Q: The target is an SHSP domain-containing protein from Pseudomonadota, possibly just one domain of it: MRYRDPRAWMLAEAVEMLYSADQLQRQFFQIGHVDNAPCWEPPVDMYENEHELGLLIALPGVAPERFQVSLEAQAIVVRGERTFGASLGKGAILRLEIPYGRFERRIGLPDVGYEIADMQFENGCLRLHLEQRI

The starting nanobody, numbered sequentially rather than by an antibody scheme, is: QVQLVESGGGLVQAGDSLRLSCAASGLTSTILAMGWFRQAPGREREFVASIRLRDGETYGTDSVKGRFAISRDNAKNTMYLQMNSLKPEDTAVYYCAAGQWINNKLTPFYWGQGTQVTVSS

In silico complex, binder last:
């Protein structure tokens, strides 16, 4: 329903802008200290089966050459960069929710002694298979 | 600092064998595979062979299959490329590379300086 009062309409537009900014903040900036620059944190699923771990990490629009995976004593660290691509040229941005720029995610493991057994990247997702050496 | 240093290049005749070495230092947990690339004059750098560090699984490009063998010593810091039945077409600068193993392929992040291999006819 249309607003009859110009001030009410402007307030409704401001609320929509704040909601959009809040959505971007939740998706783009998970505060981390990587080179003193803001970075986003990829979402992660983790599964465990005895001495194995499976991780699924969402890296939409990221090429394999643009990320690195590190294994620490009890953590996996995924870092990289997704470049912003306004492929429409002179068009206006109506919505921007998929994170871009530098990213880093440190994923705590339930135990020590894991090794990366396999790494597959498909459909914008990084799939890690870890095996524990005991 | 990851450092890769190639050695063993030289001038040989067609049909000869040659063994390249790559000494690696400063390897980190991000390095899951190593391999060899080559670049002939006026051409782009091309993949030759790779080895996954965890289990030693190897892969080589079709043009060298059966002639080149990649291996790694027990010290885990030196990689080799055994080149047999060399052809003039194998003339190139050979580069050692290190990186990740994604989708069964070496994704290189670090490069050596290169060693020249020249095969005369």
């Amino acid at each position: 329903m249309r607003y009859r009062d110009p001030r009410a309409w402007m307030l409704a537009e401001a609320v929509e802008m704040l909601y959009s900014a809040d959505q971007l903040q939740r998706q783009f900036f998970q505060i981390g200290h990587v080179d003193n620059a803001p970075c986003w944190e990829p979402p992660v699923d983790m599964y465990e089966n005895e001495h194995e771990l499976g991780l699924l990490i969402a890296l939409p629009g990221v090429a394999p050459e643009r990320f690195q995976v590190s294994l620490e004593a009890q953590a996996i660290v995924v870092r990289g960069e997704r470049t912003f691509g306004a492929s429409l040229g002179k068009g206006a941005i109506l919505r921007l929710e998929i994170p871009y720029g530098r990213f880093e995610r440190r994923i705590g493991l339930p135990d020590v002694g894991y090794e990366i057994a396999d790494m597959q990247f498909e459909n914008g997702c990084l799939r890690l298979h870890l095996e524990q050496r005991i | 600092q990851v450092q890769l240093v190639e050695s063993g290049g030289g001038l040989v005749q067609a049909g000869d064998s040659l063994r390249l070495s790559c000494a690696a230092s400063g390897l980190t947990s991000t390095i899951l595979a190593m391999g060899w690339f080559r670049q002939a004059p006026g051409r782009e750098r091309e993949f030759v062979a790779s080895i996954r560090l965890r289990d030693g699984e190897t892969y080589g490009t079709d043009s060298v299959k059966g002639r080149f063998a990649i291996s790694r010593d027990n010290a885990k810091n030196t990689m080799y490329l055994q080149m047999n039945s060399l052809k003039p077409e194998d003339t190139a600068v050979y580069y050692c590379a290190a990186g990740q193993w994604i989708n069964n392929k070496l994704t290189p992040f670090y490069w050596g300086q290169g060693t020249q291999v020249t095969v005369s006819s």

Where do they meet?

A: The nanobody's CDR loops lie against two stretches of the target, mostly strand, around P64 to L71 and E115 to F121, with E131 nearby. All structures and outcomes here are a model's predictions, plausible but never checked by measurement. Each variant edits the nanobody and is compared with the template, the best design so far.

Q: What do S29→K, N103→G and F109→L do together?

A: S29 in CDR1 hydrogen-bonds to the backbone of target L71. In CDR3, N103 bonds to the backbone of target M119 and F121 and rests against F121, while F109 leans on target Q68. The variant ranks far worse, with no reliable placement on the target. Glycine may loosen the loop, but no edit can be blamed alone.

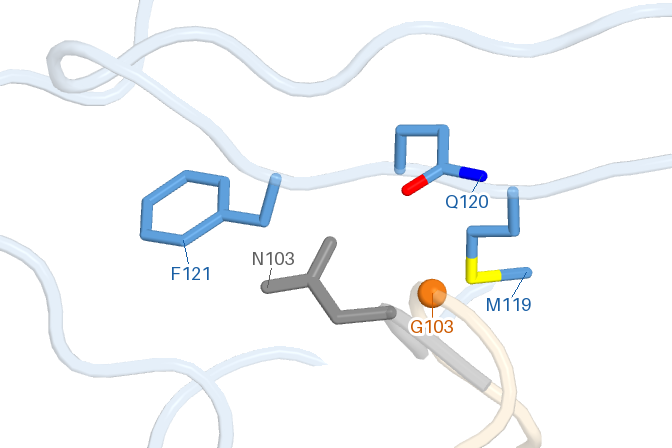
N103→G beside target M119, Q120 and F121, with old side chains in gray, new ones in orange and target residues in blue. Only one of the repeated predictions is pictured each time, with dashes for its possible hydrogen bonds; the text goes by what most predictions agree on, which may be fewer bonds.

Q: What about R54→H with T107→Y?

A: R54 in CDR2 touches target A117 and forms a salt bridge with target E131. T107 in CDR3 meets target E65. The pair comes out far behind in the prediction, and its position is uncertain. Histidine probably cannot keep the salt bridge, and tyrosine may be too bulky.

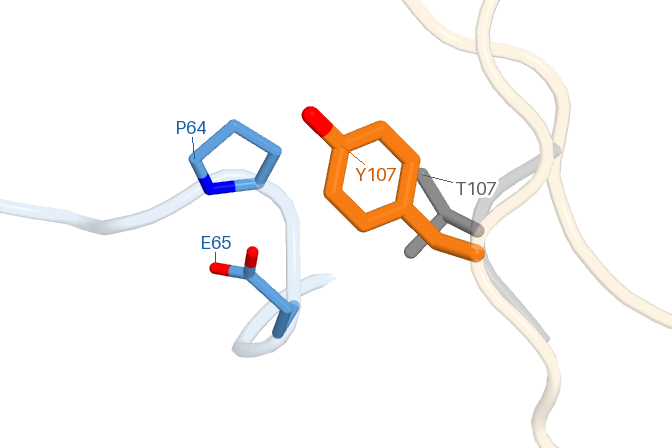
T107→Y laid onto the template's pose, near target P64 and E65.

Q: And Q100→R with F109→N?

A: Both CDR3 residues touch target Q68, and Q100 also hydrogen-bonds to the backbone of target F67 and V69. The modelled interaction gets much weaker, leaving no trustworthy arrangement. Glutamine's amide can both donate and accept hydrogen bonds, so arginine, a longer donor, may not fit that strand.

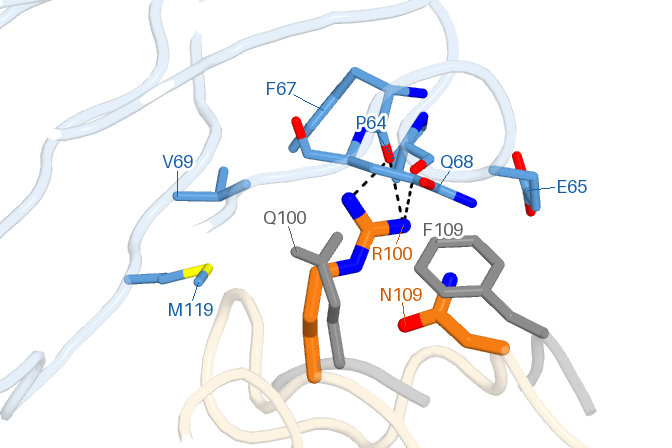
Q100→R and F109→N with target P64, E65, F67, Q68, V69 and M119.

Q: How does S29→Q with N103→A fare?

A: The old residues bond to target backbone, S29 at L71 and N103 at M119 and F121. These edits are predicted to be very harmful, and the model cannot place the nanobody with confidence. Short polar side chains may suit both spots, though their effects are not separated.

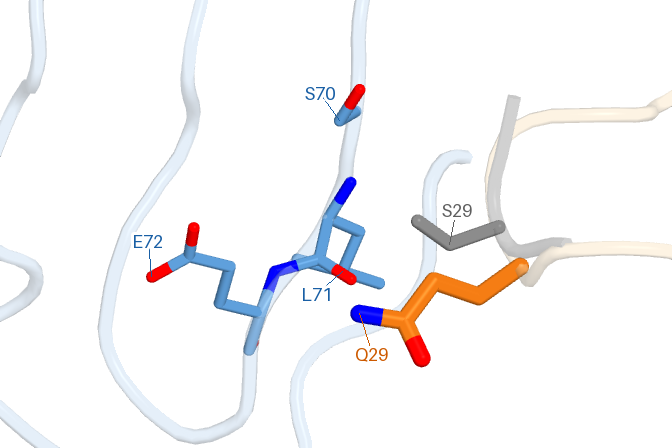
S29→Q overlaid on the template's pose, beside target S70, L71 and E72.

Q: What happens with T30→W, R54→W and N104→S?

A: T30 in CDR1 sits against target S70, R54 contacts target A117 and E131, and N104 in CDR3 only grazes target Q120. This variant ranks far worse and has no dependable docking. The large rings might crowd the interface, but there are no contacts to confirm that.

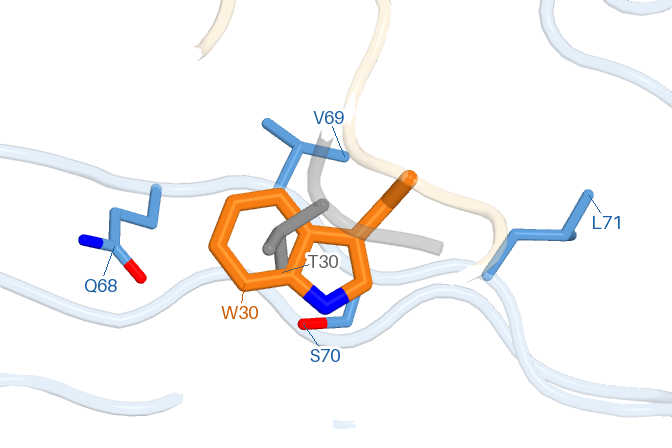
T30→W laid onto the template's pose, with target Q68, V69, S70 and L71.

Q: Suppose the edits are R54→F and N104→S?

A: These replace the arginine paired with target E131 and the asparagine skimming target Q120. They are predicted to destabilize the complex greatly, again leaving its geometry unresolved. The lost salt bridge or an altered CDR3 shape could be responsible.

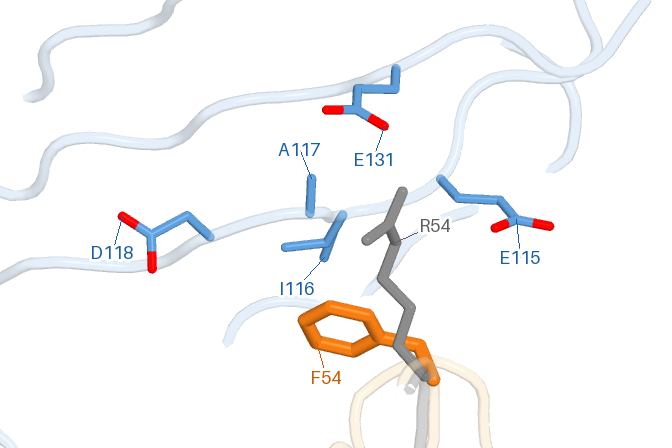
R54→F overlaid on the template's pose, near target E115, I116, A117, D118 and E131.

Q: What does L32→F do?

A: L32 in CDR1 rests on target I116. The modelled interaction gets stronger, and this variant becomes the template. F32 keeps that contact and reaches target M119, although S29 loses its bond to target L71. The larger ring probably covers this hydrophobic patch more fully.

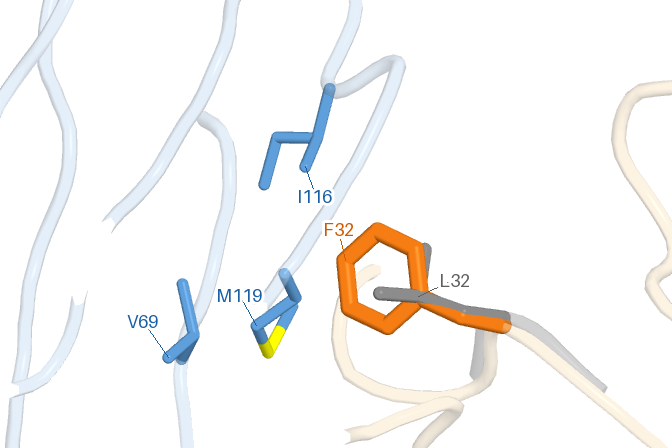
L32→F beside target V69, I116 and M119.

Q: How about S29→M with N103→Y?

A: S29 now only brushes target V69, S70 and L71, while N103 retains its contacts with target M119 and F121. The variant falls far behind in the prediction, with no credible placement. Either larger side chain might obstruct a close approach to the target's backbone.

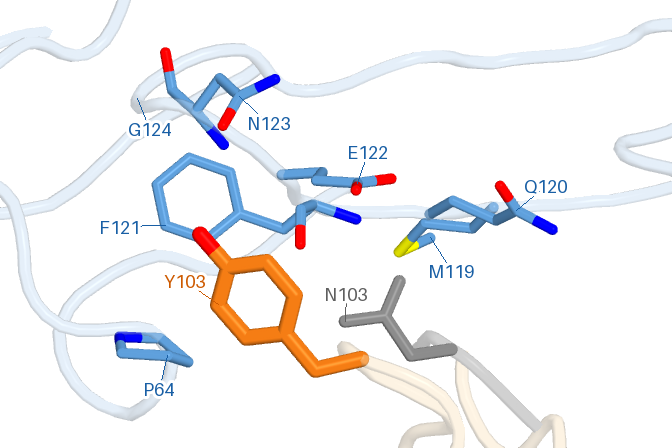
N103→Y with target P64, M119, Q120, F121, E122, N123 and G124.

Q: And N103→D alone?

A: N103 bonds to the backbone of target M119 and F121 and lies against F121. Aspartate ranks worse. It keeps those bonds but trades the packing against F121 for target Q120. Binder I102 also meets Q120, and binder R52 gains a bond to the backbone of target A117. Asparagine's shape seems to preserve the pose, while a negative charge may suit the spot less than a neutral amide.

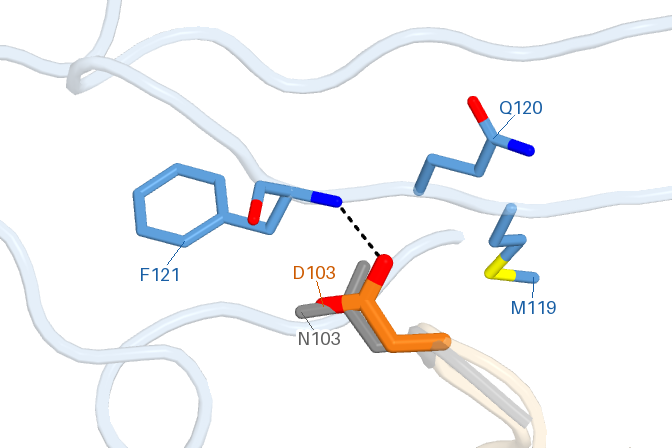
N103→D beside target M119, Q120 and F121.

Q: What comes of T30→S with T107→I?

A: T30 touches target S70, and T107 touches target E65. The pair is predicted to be helpful and is carried into the template. S30 still meets S70, while I107 adds target P64. Binder S29 now nestles against target L71 and bonds to its backbone, including backbone to backbone. Dropping a methyl group may let CDR1 settle closer, and isoleucine suits proline's nonpolar ring, but neither edit is isolated.

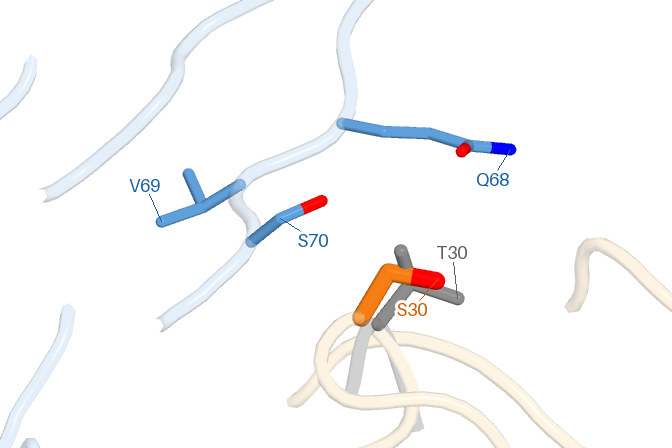
T30→S with target Q68, V69 and S70.

Q: What about R54→F, E57→K and W101→N?

A: R54 currently forms salt bridges with target E115 and E131 and touches target A117. E57 in CDR2 has no steady contact, and W101 in CDR3 grazes target M119. The variant comes out ahead in the prediction, so all three edits join the template.

F54 spreads across target E115, I116, A117, E131 and R133, while K57 and N101 remain largely uninvolved. Binder R52 gains a salt bridge with target D118, and F32 reaches target L71, though I107 leaves target P64. Broad ring contact may outweigh the lost salt bridges. Yet R54→F also appeared in a much poorer variant, with N104→S on the starting design, so its context probably matters.

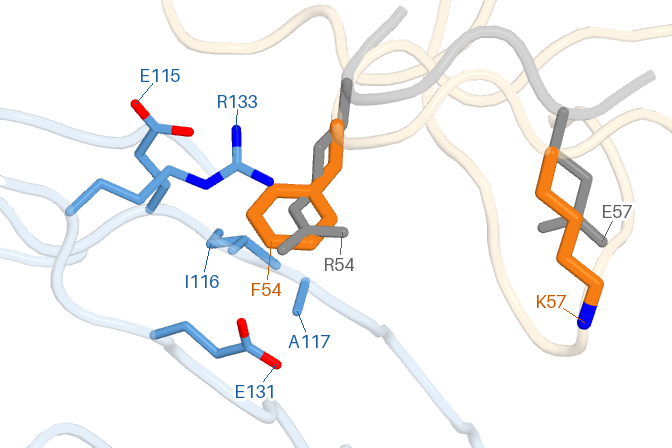
R54→F and E57→K with target E115, I116, A117, E131 and R133.

Q: How does F109→Q compare?

A: F109 leans on target Q68. The edit is predicted to be harmless but no gain, so the template stays. Q109 keeps the contact. Binder F54 gains a bond from its backbone to target R133, while Q100 loses its bond to target F67. A ring seems unnecessary at 109.

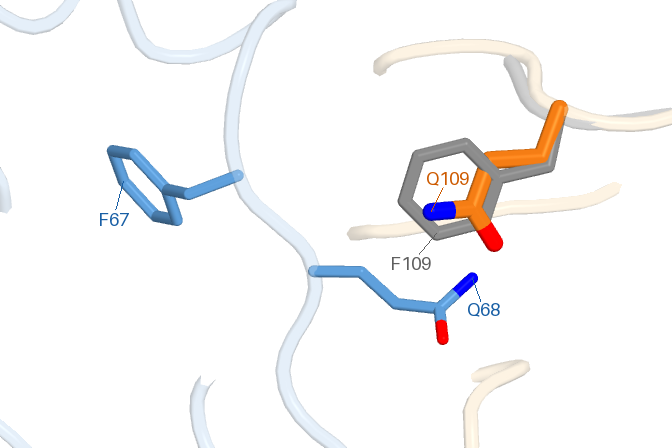
F109→Q beside target F67 and Q68.

Q: And G56→D?

A: G56 in CDR2 makes no lasting contact with the target. The variant ranks about the same and is not kept. D56 makes none either, which probably explains the indifference.

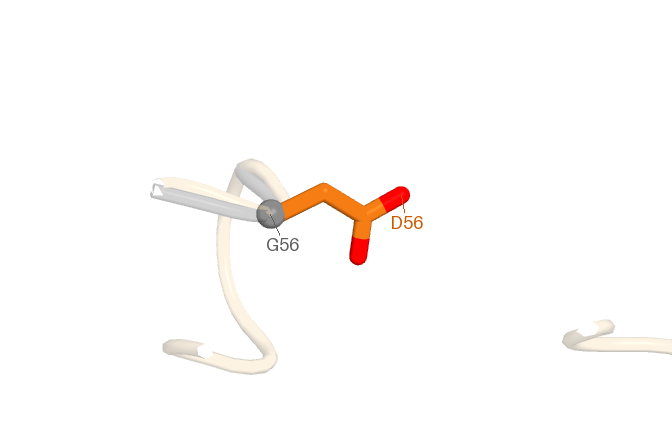
G56→D, with no target residue close enough to draw.

Q: What do S29→W, F54→W and I102→F do?

A: S29 holds the backbone of target L71, and F54 covers the patch around target A117. I102 in CDR3 sits among target P64, F67, M119 and F121. The modelled interaction becomes much weaker, and no placement is convincing. Extra bulk may overfill the snug spots at 29 or 102, though the cause is unresolved.

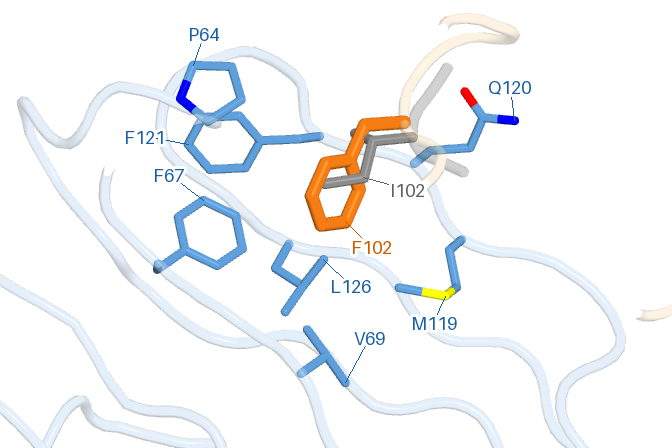
I102→F amid target P64, F67, V69, M119, Q120, F121 and L126.

Q: What about F54→I with F109→H?

A: F54 lies across target E115 to A117, E131 and R133, and F109 meets target Q68. This pair ranks worse. I54 only skims its patch, and binder F32 loses target L71. H109 keeps Q68 and adds a hydrogen bond to it, while binder Q100 and I107 gain packing against target V69 and P64, respectively. The likelier cost is at 54, where isoleucine lacks a broad, flat face.

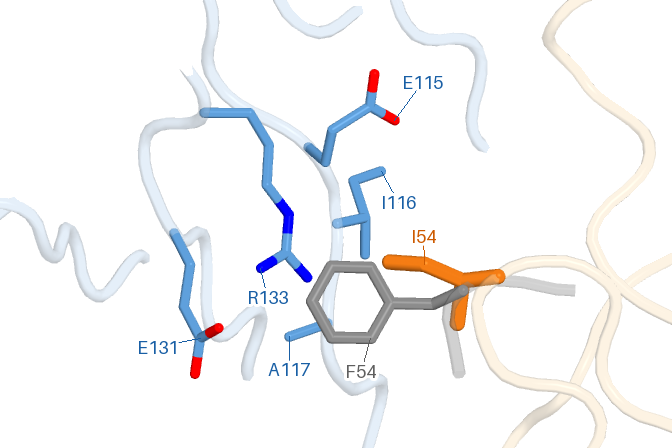
F54→I beside target E115, I116, A117, E131 and R133.

Q: And F32→Y, R52→K and F54→W?

A: F32 touches target V69, L71, I116 and M119. R52 in CDR2 bonds to the backbone of target A117 and pairs with target D118, and F54 covers the neighboring patch, including I116. The edits are predicted to destabilize the complex.

Y32 bonds to the backbone of V69 but loses L71. K52 keeps arginine's contacts, while W54 loses I116 and bonds through its backbone to target R133. Binder I107 regains target P64, but S29 loses its backbone pairing with L71. Tyrosine's hydroxyl may displace CDR1, though tryptophan could also contribute.

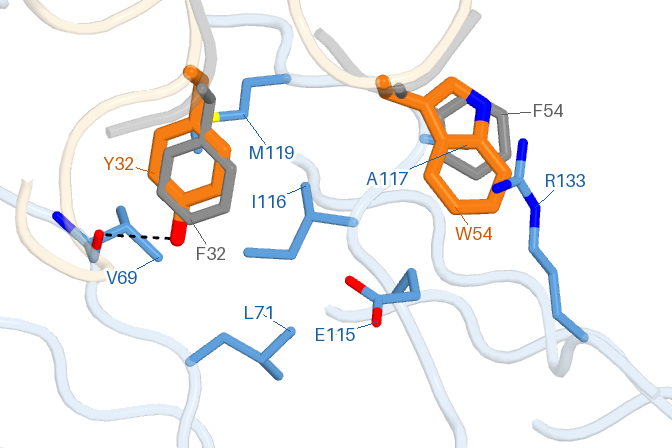
F54→W and F32→Y with target V69, L71, E115, I116, A117, M119 and R133.

Q: Which design is best overall?

A: The template carrying T30→S, L32→F, R54→F, E57→K, W101→N and T107→I ranks far better than the start, with a confidently predicted interface. Its sequence is: QVQLVESGGGLVQAGDSLRLSCAASGLTSSIFAMGWFRQAPGREREFVASIRLFDGKTYGTDSVKGRFAISRDNAKNTMYLQMNSLKPEDTAVYYCAAGQNINNKLIPFYWGQGTQVTVSS

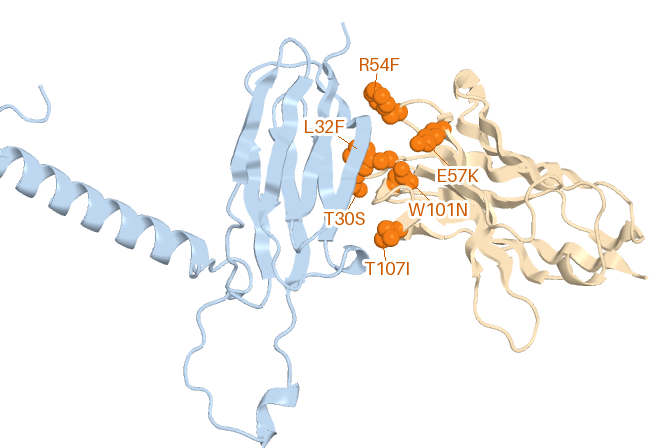
The whole final complex, with the target pale blue, the nanobody pale orange and side chains that differ from the start as orange spheres.

Q: What does this target want from a binder?

A: The predictions favor hydrogen bonds to the target's strand backbones, supplied by compact or neutral polar residues: binder S29 to target L71, Q100 to F67 and V69, and N103 to M119 and F121. Between the strands, they favor binder F32 against target V69, L71, I116 and M119, the only gain traced to a single edit, and binder I102 against target P64, F67, M119 and F121.

In CDR2, the favored design has a positive residue at 52 for target D118 and phenylalanine at 54 over the patch around target A117. It also has a small serine at 30, finally touching target Q68, and isoleucine at 107 beside target E65. Position 56 tolerates aspartate, and 109 tolerates glutamine.

The predictions argue against aspartate at 103. Larger residues at 29, 30 or 102, arginine at 100, tyrosine at 32 or 107, and isoleucine, histidine or tryptophan at 54 also deserve caution, although each appears only alongside other edits.